Substitutions at the interface between an antibody Fv and a Legionellales thioredoxin

The surface covered by the antibody combined helices, a strand and adjoining loops of a thioredoxin from Legionellales, and presented both acidic and nonpolar side chains. All structures and binding effects described here were predicted by computation, and none was measured in the laboratory.

Target sequence: MLFLTESNFDEVVHSTECLLIEFSAAWCGPCKAYEQVLAACEKAFPNFTFAQIDIEEEFGLAEEFQVRSVPATMIIRNSVVVCMETGALTQSALTELLEQASLLDVSQLPR

Starting Fv: VH: EVQLVESGGGLVQPGGSLRLSCAASGFTFPFRFMHWVRQAPGKGLEWVASIRRIGGKTYYADSVKGRFTISADTSKNTAYLQMNSLRAEDTAVYYCARTETFVLQGLFHYWGQGTLVTVSS VL: DIQMTQSPSSLSASVGDRVTITCRASQSINYLLAWYQQKPGKAPKLLIYSASYLQSGVPSRFSGSRSGTDFTLTISSLQPEDFATYYCQQGYSPPYTFGQGTKVEIK

Predicted structure:
Amino acid sequence: MLFLTESNFDEVVHSTECLLIEFSAAWCGPCKAYEQVLAACEKAFPNFTFAQIDIEEEFGLAEEFQVRSVPATMIIRNSVVVCMETGALTQSALTELLEQASLLDVSQLPR
Amino acid sequence: EVQLVESGGGLVQPGGSLRLSCAASGFTFPFRFMHWVRQAPGKGLEWVASIRRIGGKTYYADSVKGRFTISADTSKNTAYLQMNSLRAEDTAVYYCARTETFVLQGLFHYWGQGTLVTVSS
Amino acid sequence: DIQMTQSPSSLSASVGDRVTITCRASQSINYLLAWYQQKPGKAPKLLIYSASYLQSGVPSRFSGSRSGTDFTLTISSLQPEDFATYYCQQGYSPPYTFGQGTKVEIK
Repeated sequence: MLFLTESNFDEVVHSTECLLIEFSAAWCGPCKAYEQVLAACEKAFPNFTFAQIDIEEEFGLAEEFQVRSVPATMIIRNSVVVCMETGALTQSALTELLEQASLLDVSQLPR
Repeated sequence: EVQLVESGGGLVQPGGSLRLSCAASGFTFPFRFMHWVRQAPGKGLEWVASIRRIGGKTYYADSVKGRFTISADTSKNTAYLQMNSLRAEDTAVYYCARTETFVLQGLFHYWGQGTLVTVSS
Repeated sequence: DIQMTQSPSSLSASVGDRVTITCRASQSINYLLAWYQQKPGKAPKLLIYSASYLQSGVPSRFSGSRSGTDFTLTISSLQPEDFATYYCQQGYSPPYTFGQGTKVEIK
């Protein structure tokens, strides 16, 4: 899982077509269980880059997106935030969101 | 009712200095980046400078590096362009611009109406 | 630096015509391409972002597409209010370069 910081955030966002970001913190108990869900979905969606932001280390990034509760999930397609969810998602809920996010790019490839 | 308002343009001699301001109002979120884009009379658009609010990192077009300084007052949601050592080729309408909060690209959803800078002997 | 080559530099068309403007990036910019409309004496107005996403409030006759590093703005049925200059711009990395513009004149 890739770690995002103030120094690499913009480059990763601009260079990655399908990006999922978990906002987390070391003190967050539910974040640990959620990482199992993220790992399963990462395997199932190899076209997505999965990344993490530690809100204690990266206050600026957390403030920028007004993240006040962890875990939180942000899904980005072509550098547009298409989903923001708070709380630990079930694997089925996250899978559905990733499937929906994959479909949002239907106009990117005209024949 | 979001708004960007530039100010500080005017007539200045070559070698002179001018400071432009861009005041933002009505936005729910503070800017992630603020940008300056200029347009010389009868010419196309040219990006000039950008500043990232978080961390304060700055970016400049080669044509203005070392002469122009972009800055921001995050408490006032205001950005500035300090222009030193002005040349005739800097004559342009200067726009400030920013992006919609959740569009994480270097593109410009919101534009001010522009402020004219004329550099002439 | 990423160069944006826009064509044509100008065109004339009649109301109702289908108009196509192209823009080529000198290297990959992913989907980070915007199209702007500018009328004389006015600030530019965003039409399309992420190559194909229509900005809120922009008429549906405008559309954008991508094939690799080639990008297209299409106006399906030109209207009198579409007389303007159009610019593409890459939003991938600084310098955030613009194409040279396409002036659309109503014949």

Residues are numbered sequentially along each chain, without a standard antibody scheme. Those labelled heavy-chain or light-chain belong to the binder, and all others to the target. Each variant was built on and compared with the baseline, the best design at that point.

The binder bearing light-chain Y53→W was predicted to hold the target more tightly than the starting design. The tyrosine, in CDR-L2, had only grazed D105, whereas the tryptophan packed against R77, V80 and V106. Its larger ring probably reached nonpolar surface that tyrosine had left uncovered. This variant became the baseline.

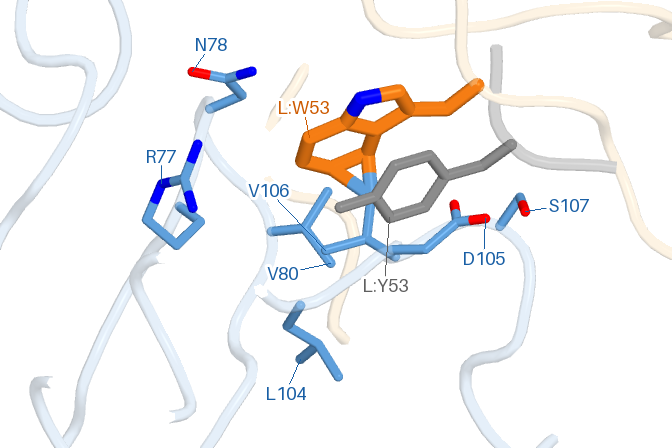
Light-chain Y53→W near target R77, V80, D105 and V106, with the old side chain in gray, the new one in orange and target residues in blue. Here and below, any dashes link polar atoms that lie close in one sampled model; the text counts only contacts that most of the models share.

Heavy-chain F33→L + light-chain N30→D gave a large loss in predicted affinity. The CDR-H1 phenylalanine had packed on D10, and the CDR-L1 asparagine had hydrogen-bonded to the backbone of H14. Aspartate lacks the amide donor of asparagine and would bring a negative charge near E17. However, the complex could not be modelled reliably, and either substitution might have been responsible.

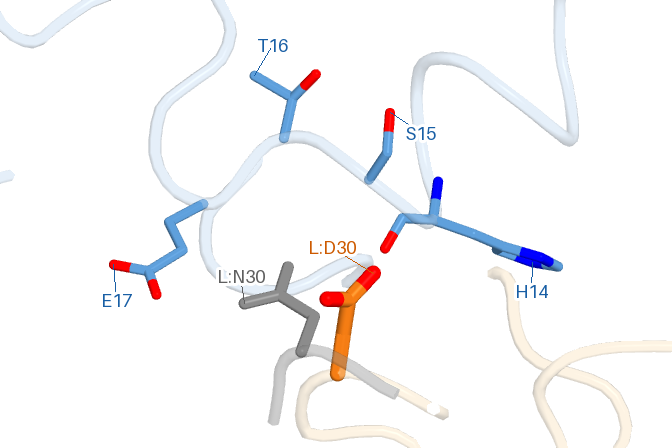
Light-chain N30→D beside target H14, S15, T16 and E17.

Taken alone, heavy-chain F29→G appeared in the model to bind less tightly than the baseline. This CDR-H1 phenylalanine had rested on Q66, which glycine scarcely reached. Heavy-chain I54 gained contact with L61, but heavy-chain V103 lost its packing on V80. Removing the ring probably cost buried surface and may also have loosened the loop.

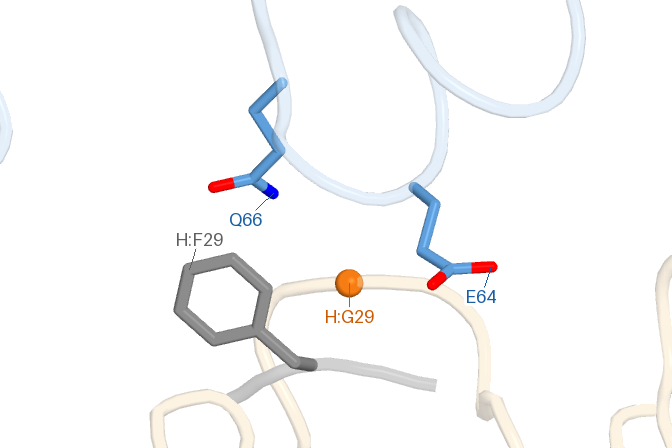
Heavy-chain F29→G with target E64 and Q66.

When heavy-chain I54→L was introduced, predicted binding stayed about the same. Leucine kept the contacts of this CDR-H2 position with E6 and G60 and added L61, while the backbone of heavy-chain G55 lost a hydrogen bond to E6. These small changes may have offset one another, and the baseline retained isoleucine.

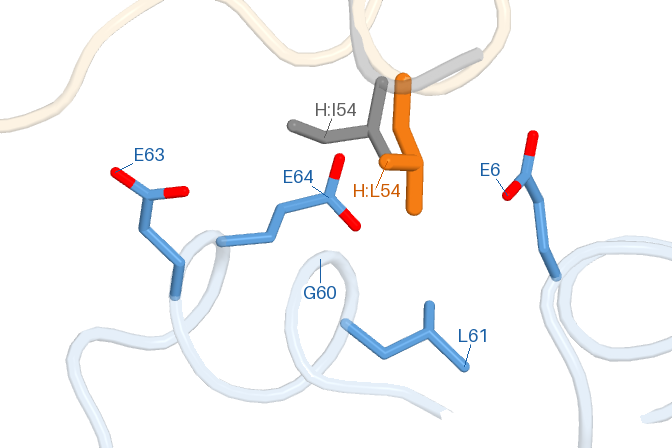
Heavy-chain I54→L among target E6, G60, L61, E63 and E64.

The prediction for heavy-chain R52→Y was that it greatly weakened binding. The CDR-H2 arginine had packed on D10 and formed salt bridges with both D10 and E64, whereas the tyrosine variant yielded no dependable binding arrangement. A neutral ring cannot balance two carboxylates, so the positive charge and reach of arginine were probably essential here.

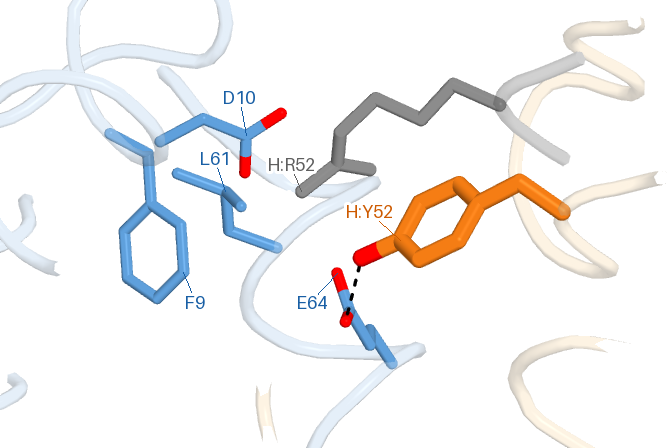
Heavy-chain R52→Y with target F9, D10, L61 and E64.

The binder bearing heavy-chain F102→N + heavy-chain Q105→Y was predicted to bind better than the baseline. Both positions lay in CDR-H3. Asparagine gave up the packing of phenylalanine on F65 and V81 but preserved the backbone-to-backbone hydrogen bond with V81. Tyrosine lost the hydrogen bond from glutamine to the N78 backbone, remained against S79 and added packing on H14. Elsewhere, heavy-chain I54 gained contact with E63, while heavy-chain F33 lost its packing on D10 and heavy-chain G55 its bond to E6. The new ring may have covered the target more effectively, although the two effects could not be separated. Both substitutions were carried forward.

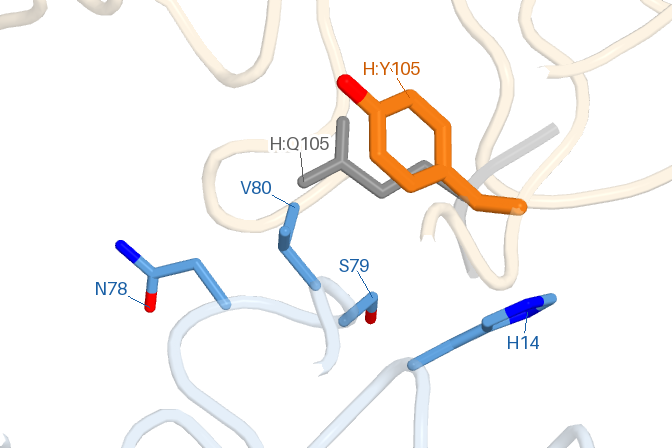
Heavy-chain Q105→Y beside target H14, N78, S79 and V80.

For heavy-chain N102→S + light-chain Y49→M, predicted affinity fell steeply. Serine maintained the backbone bond with V81, but methionine made no lasting contact where the framework tyrosine had packed on V80. The loss of that ring was the more visible change, though serine might also have supported the CDR-H3 conformation less well.

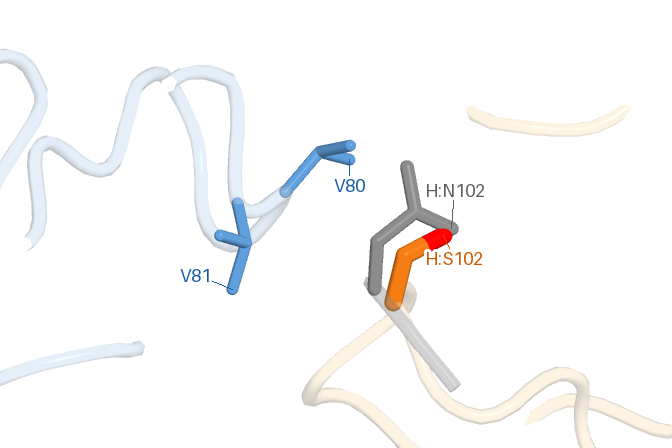
Heavy-chain N102→S with target V80 and V81.

Taken together, heavy-chain F29→L + heavy-chain Y105→F appeared in the model to bind far less tightly than the baseline. Leucine, like glycine before it, hardly met Q66, while the new phenylalanine packed on H14 and S79 as tyrosine had. Heavy-chain R32 gained packing on F65 but lost its salt bridge with D10, and heavy-chain I54 lost contact with E63. The result was consistent with a preference for a ring at heavy-chain position 29, although the missing tyrosine hydroxyl could also have contributed.

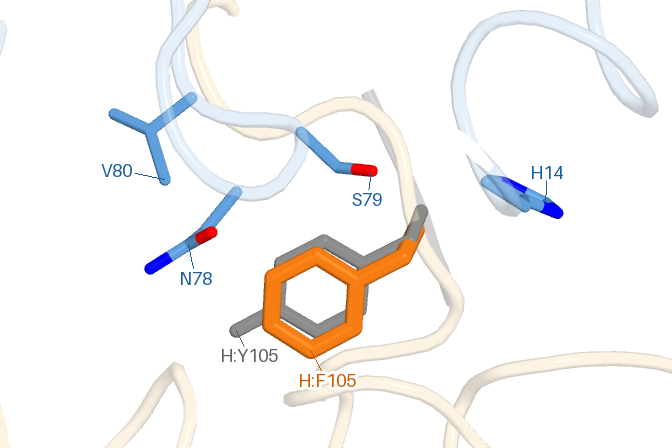
Heavy-chain Y105→F near target H14, N78, S79 and V80.

With heavy-chain Y105→F + light-chain L32→P introduced, binding was expected to weaken greatly. Phenylalanine again preserved the contacts with H14 and S79. In CDR-L1, leucine had packed on H14, whereas proline only brushed S79 and may have distorted the loop. Light-chain S50 gained a hydrogen bond to the N78 backbone and light-chain W53 reached V82, but heavy-chain R32 again lost its salt bridge with D10. Two large losses thus shared heavy-chain Y105→F, which cast suspicion on that substitution without isolating it.

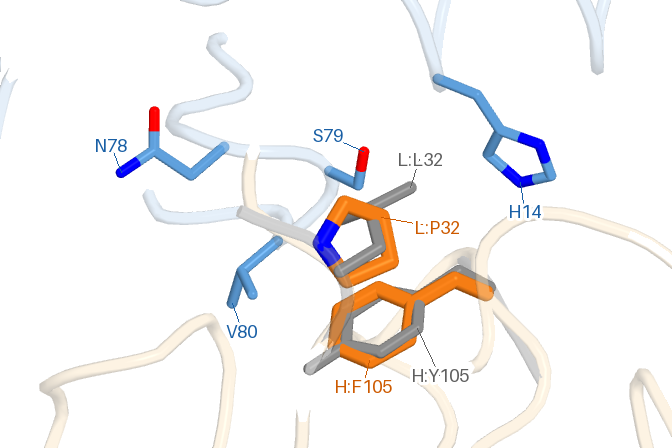
Heavy-chain Y105→F and light-chain L32→P with target H14, N78, S79 and V80.

The calculations suggested that heavy-chain Y59→I + light-chain Y49→K weakened binding. Neither residue at the CDR-H2 position made stable contact with the target. Lysine, like methionine, failed to replace the packing of light-chain Y49 on V80, although light-chain L32 gained contact with S79 and light-chain W53 with L109. A flat ring probably suited the valine better than either flexible side chain, but an indirect effect of the heavy-chain substitution remained possible.

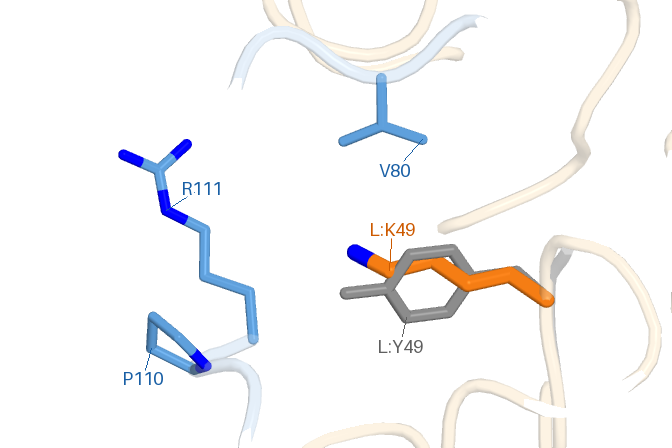
Light-chain Y49→K with target V80, P110 and R111.

The binder bearing heavy-chain L104→E + light-chain S52→N was predicted to bind far worse than the baseline. The CDR-H3 leucine had occupied a largely hydrophobic pocket formed by F9, V13, F65, I76, S79 and V81, with its backbone hydrogen-bonded to H14 and S79. The CDR-L2 serine had made no consistent contact. No reliable complex emerged for the variant, and the cost of burying a carboxylate in that pocket was the likeliest explanation.

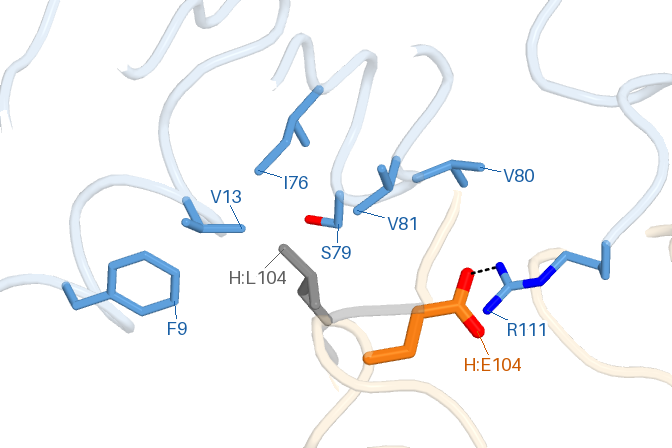
Heavy-chain L104→E among target F9, V13, I76, S79, V80, V81 and R111.

Heavy-chain I54→H + heavy-chain L104→T produced a large drop in predicted affinity. Isoleucine had by then been packing on G60, E63 and E64; histidine instead packed on E6 and G60 and hydrogen-bonded to E6. Threonine retained both backbone bonds and added another to the S79 backbone, but of the pocket's side-chain packing it kept only V13 and F65. Heavy-chain R53 also gained a salt bridge with E63, and light-chain W53 reached V82. The added contacts apparently could not compensate for an underfilled pocket, though histidine may have shared in the loss.

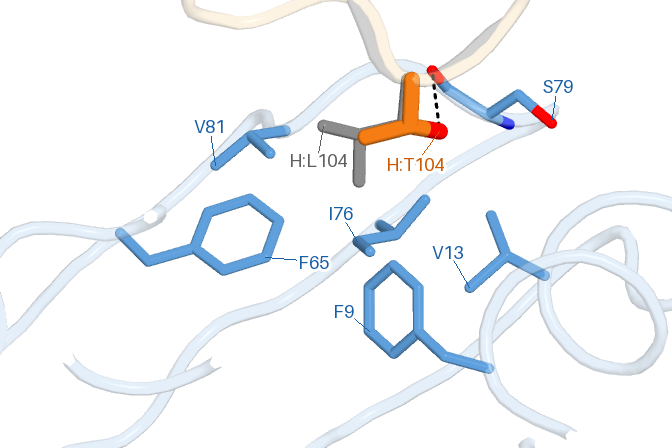
Heavy-chain L104→T among target F9, V13, F65, I76, S79 and V81.

Taken as a pair, heavy-chain I54→Y + light-chain Y31→R appeared in the model to bind more tightly than the baseline. Each new residue kept its predecessor's partners: G60, E63 and E64 for the CDR-H2 tyrosine, and E17 and N78 for the CDR-L1 arginine. Heavy-chain R32 gained packing on F65, light-chain L32 on S79 and light-chain W53 on L104. Heavy-chain R32 lost its salt bridge with D10, heavy-chain Y105 its packing on H14 and light-chain Y49 its packing on V80, so none of these contacts was indispensable. The contacts did not clearly explain the gain, although broader coverage by the ring or a positive charge near E17 may have helped. Both substitutions entered the baseline.

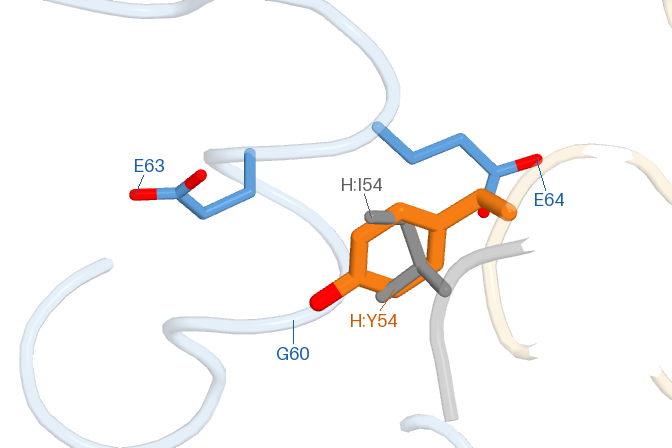
Heavy-chain I54→Y with target G60, E63 and E64.

On introduction of heavy-chain R32→W, binding was predicted to weaken sharply. Tryptophan preserved the packing of this CDR-H1 position on F65 but could not form its salt bridge with E64. Heavy-chain N102 gained packing on V81, while heavy-chain L104 lost contact with F9. Charge pairing with E64 probably mattered more than aromatic bulk, which may also have disturbed the pocket.

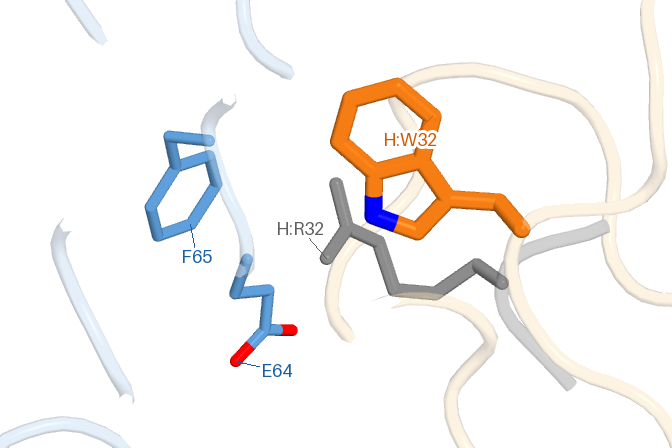
Heavy-chain R32→W beside target E64 and F65.

The models indicated that heavy-chain L104→S + light-chain S52→D severely weakened binding. No credible complex was obtained. Since light-chain S52 had made no sustained contact, the probable cause was that a small polar serine left the leucine pocket largely empty. This agreed with the glutamate and threonine variants, although each had carried a second substitution.

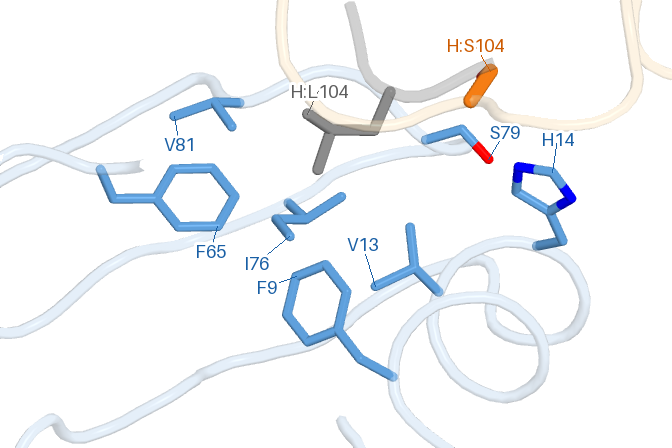
Heavy-chain L104→S among target F9, V13, H14, F65, I76, S79 and V81.

The best design overall carried heavy-chain I54→Y + F102→N + Q105→Y and light-chain Y31→R + Y53→W. It was predicted to bind far better than the starting Fv, and its interface was modelled with confidence.

Final Fv: VH: EVQLVESGGGLVQPGGSLRLSCAASGFTFPFRFMHWVRQAPGKGLEWVASIRRYGGKTYYADSVKGRFTISADTSKNTAYLQMNSLRAEDTAVYYCARTETNVLYGLFHYWGQGTLVTVSS VL: DIQMTQSPSSLSASVGDRVTITCRASQSINRLLAWYQQKPGKAPKLLIYSASWLQSGVPSRFSGSRSGTDFTLTISSLQPEDFATYYCQQGYSPPYTFGQGTKVEIK

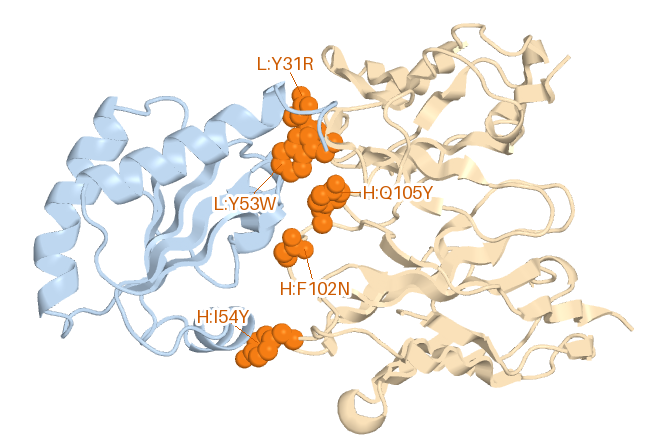
The whole final complex, with the target in pale blue, the binder in pale orange and side chains that differ from the start as orange spheres.

The predictions favored a binder that filled the pocket around F9, V13, F65, I76 and V81 with a hydrophobic side chain, here heavy-chain L104, secured by CDR-H3 backbone bonds to H14, S79 and V81. They favored arginine at heavy-chain positions 32 and 52 against E64 and D10, and tryptophan at light-chain position 53 against R77, V80 and L104. Tyrosines at heavy-chain positions 54 and 105, asparagine at heavy-chain position 102 and arginine at light-chain position 31 were supported only in pairs. Light-chain N30, L32 and Y92 surrounded H14, and light-chain R66 paired with E17. The clearest changes to avoid were small or charged residues in the pocket and aromatic replacements for the two heavy-chain arginines. Removing the ring at heavy-chain position 29 was also disfavored, as, less certainly, was losing light-chain Y49 or the hydroxyl of heavy-chain Y105.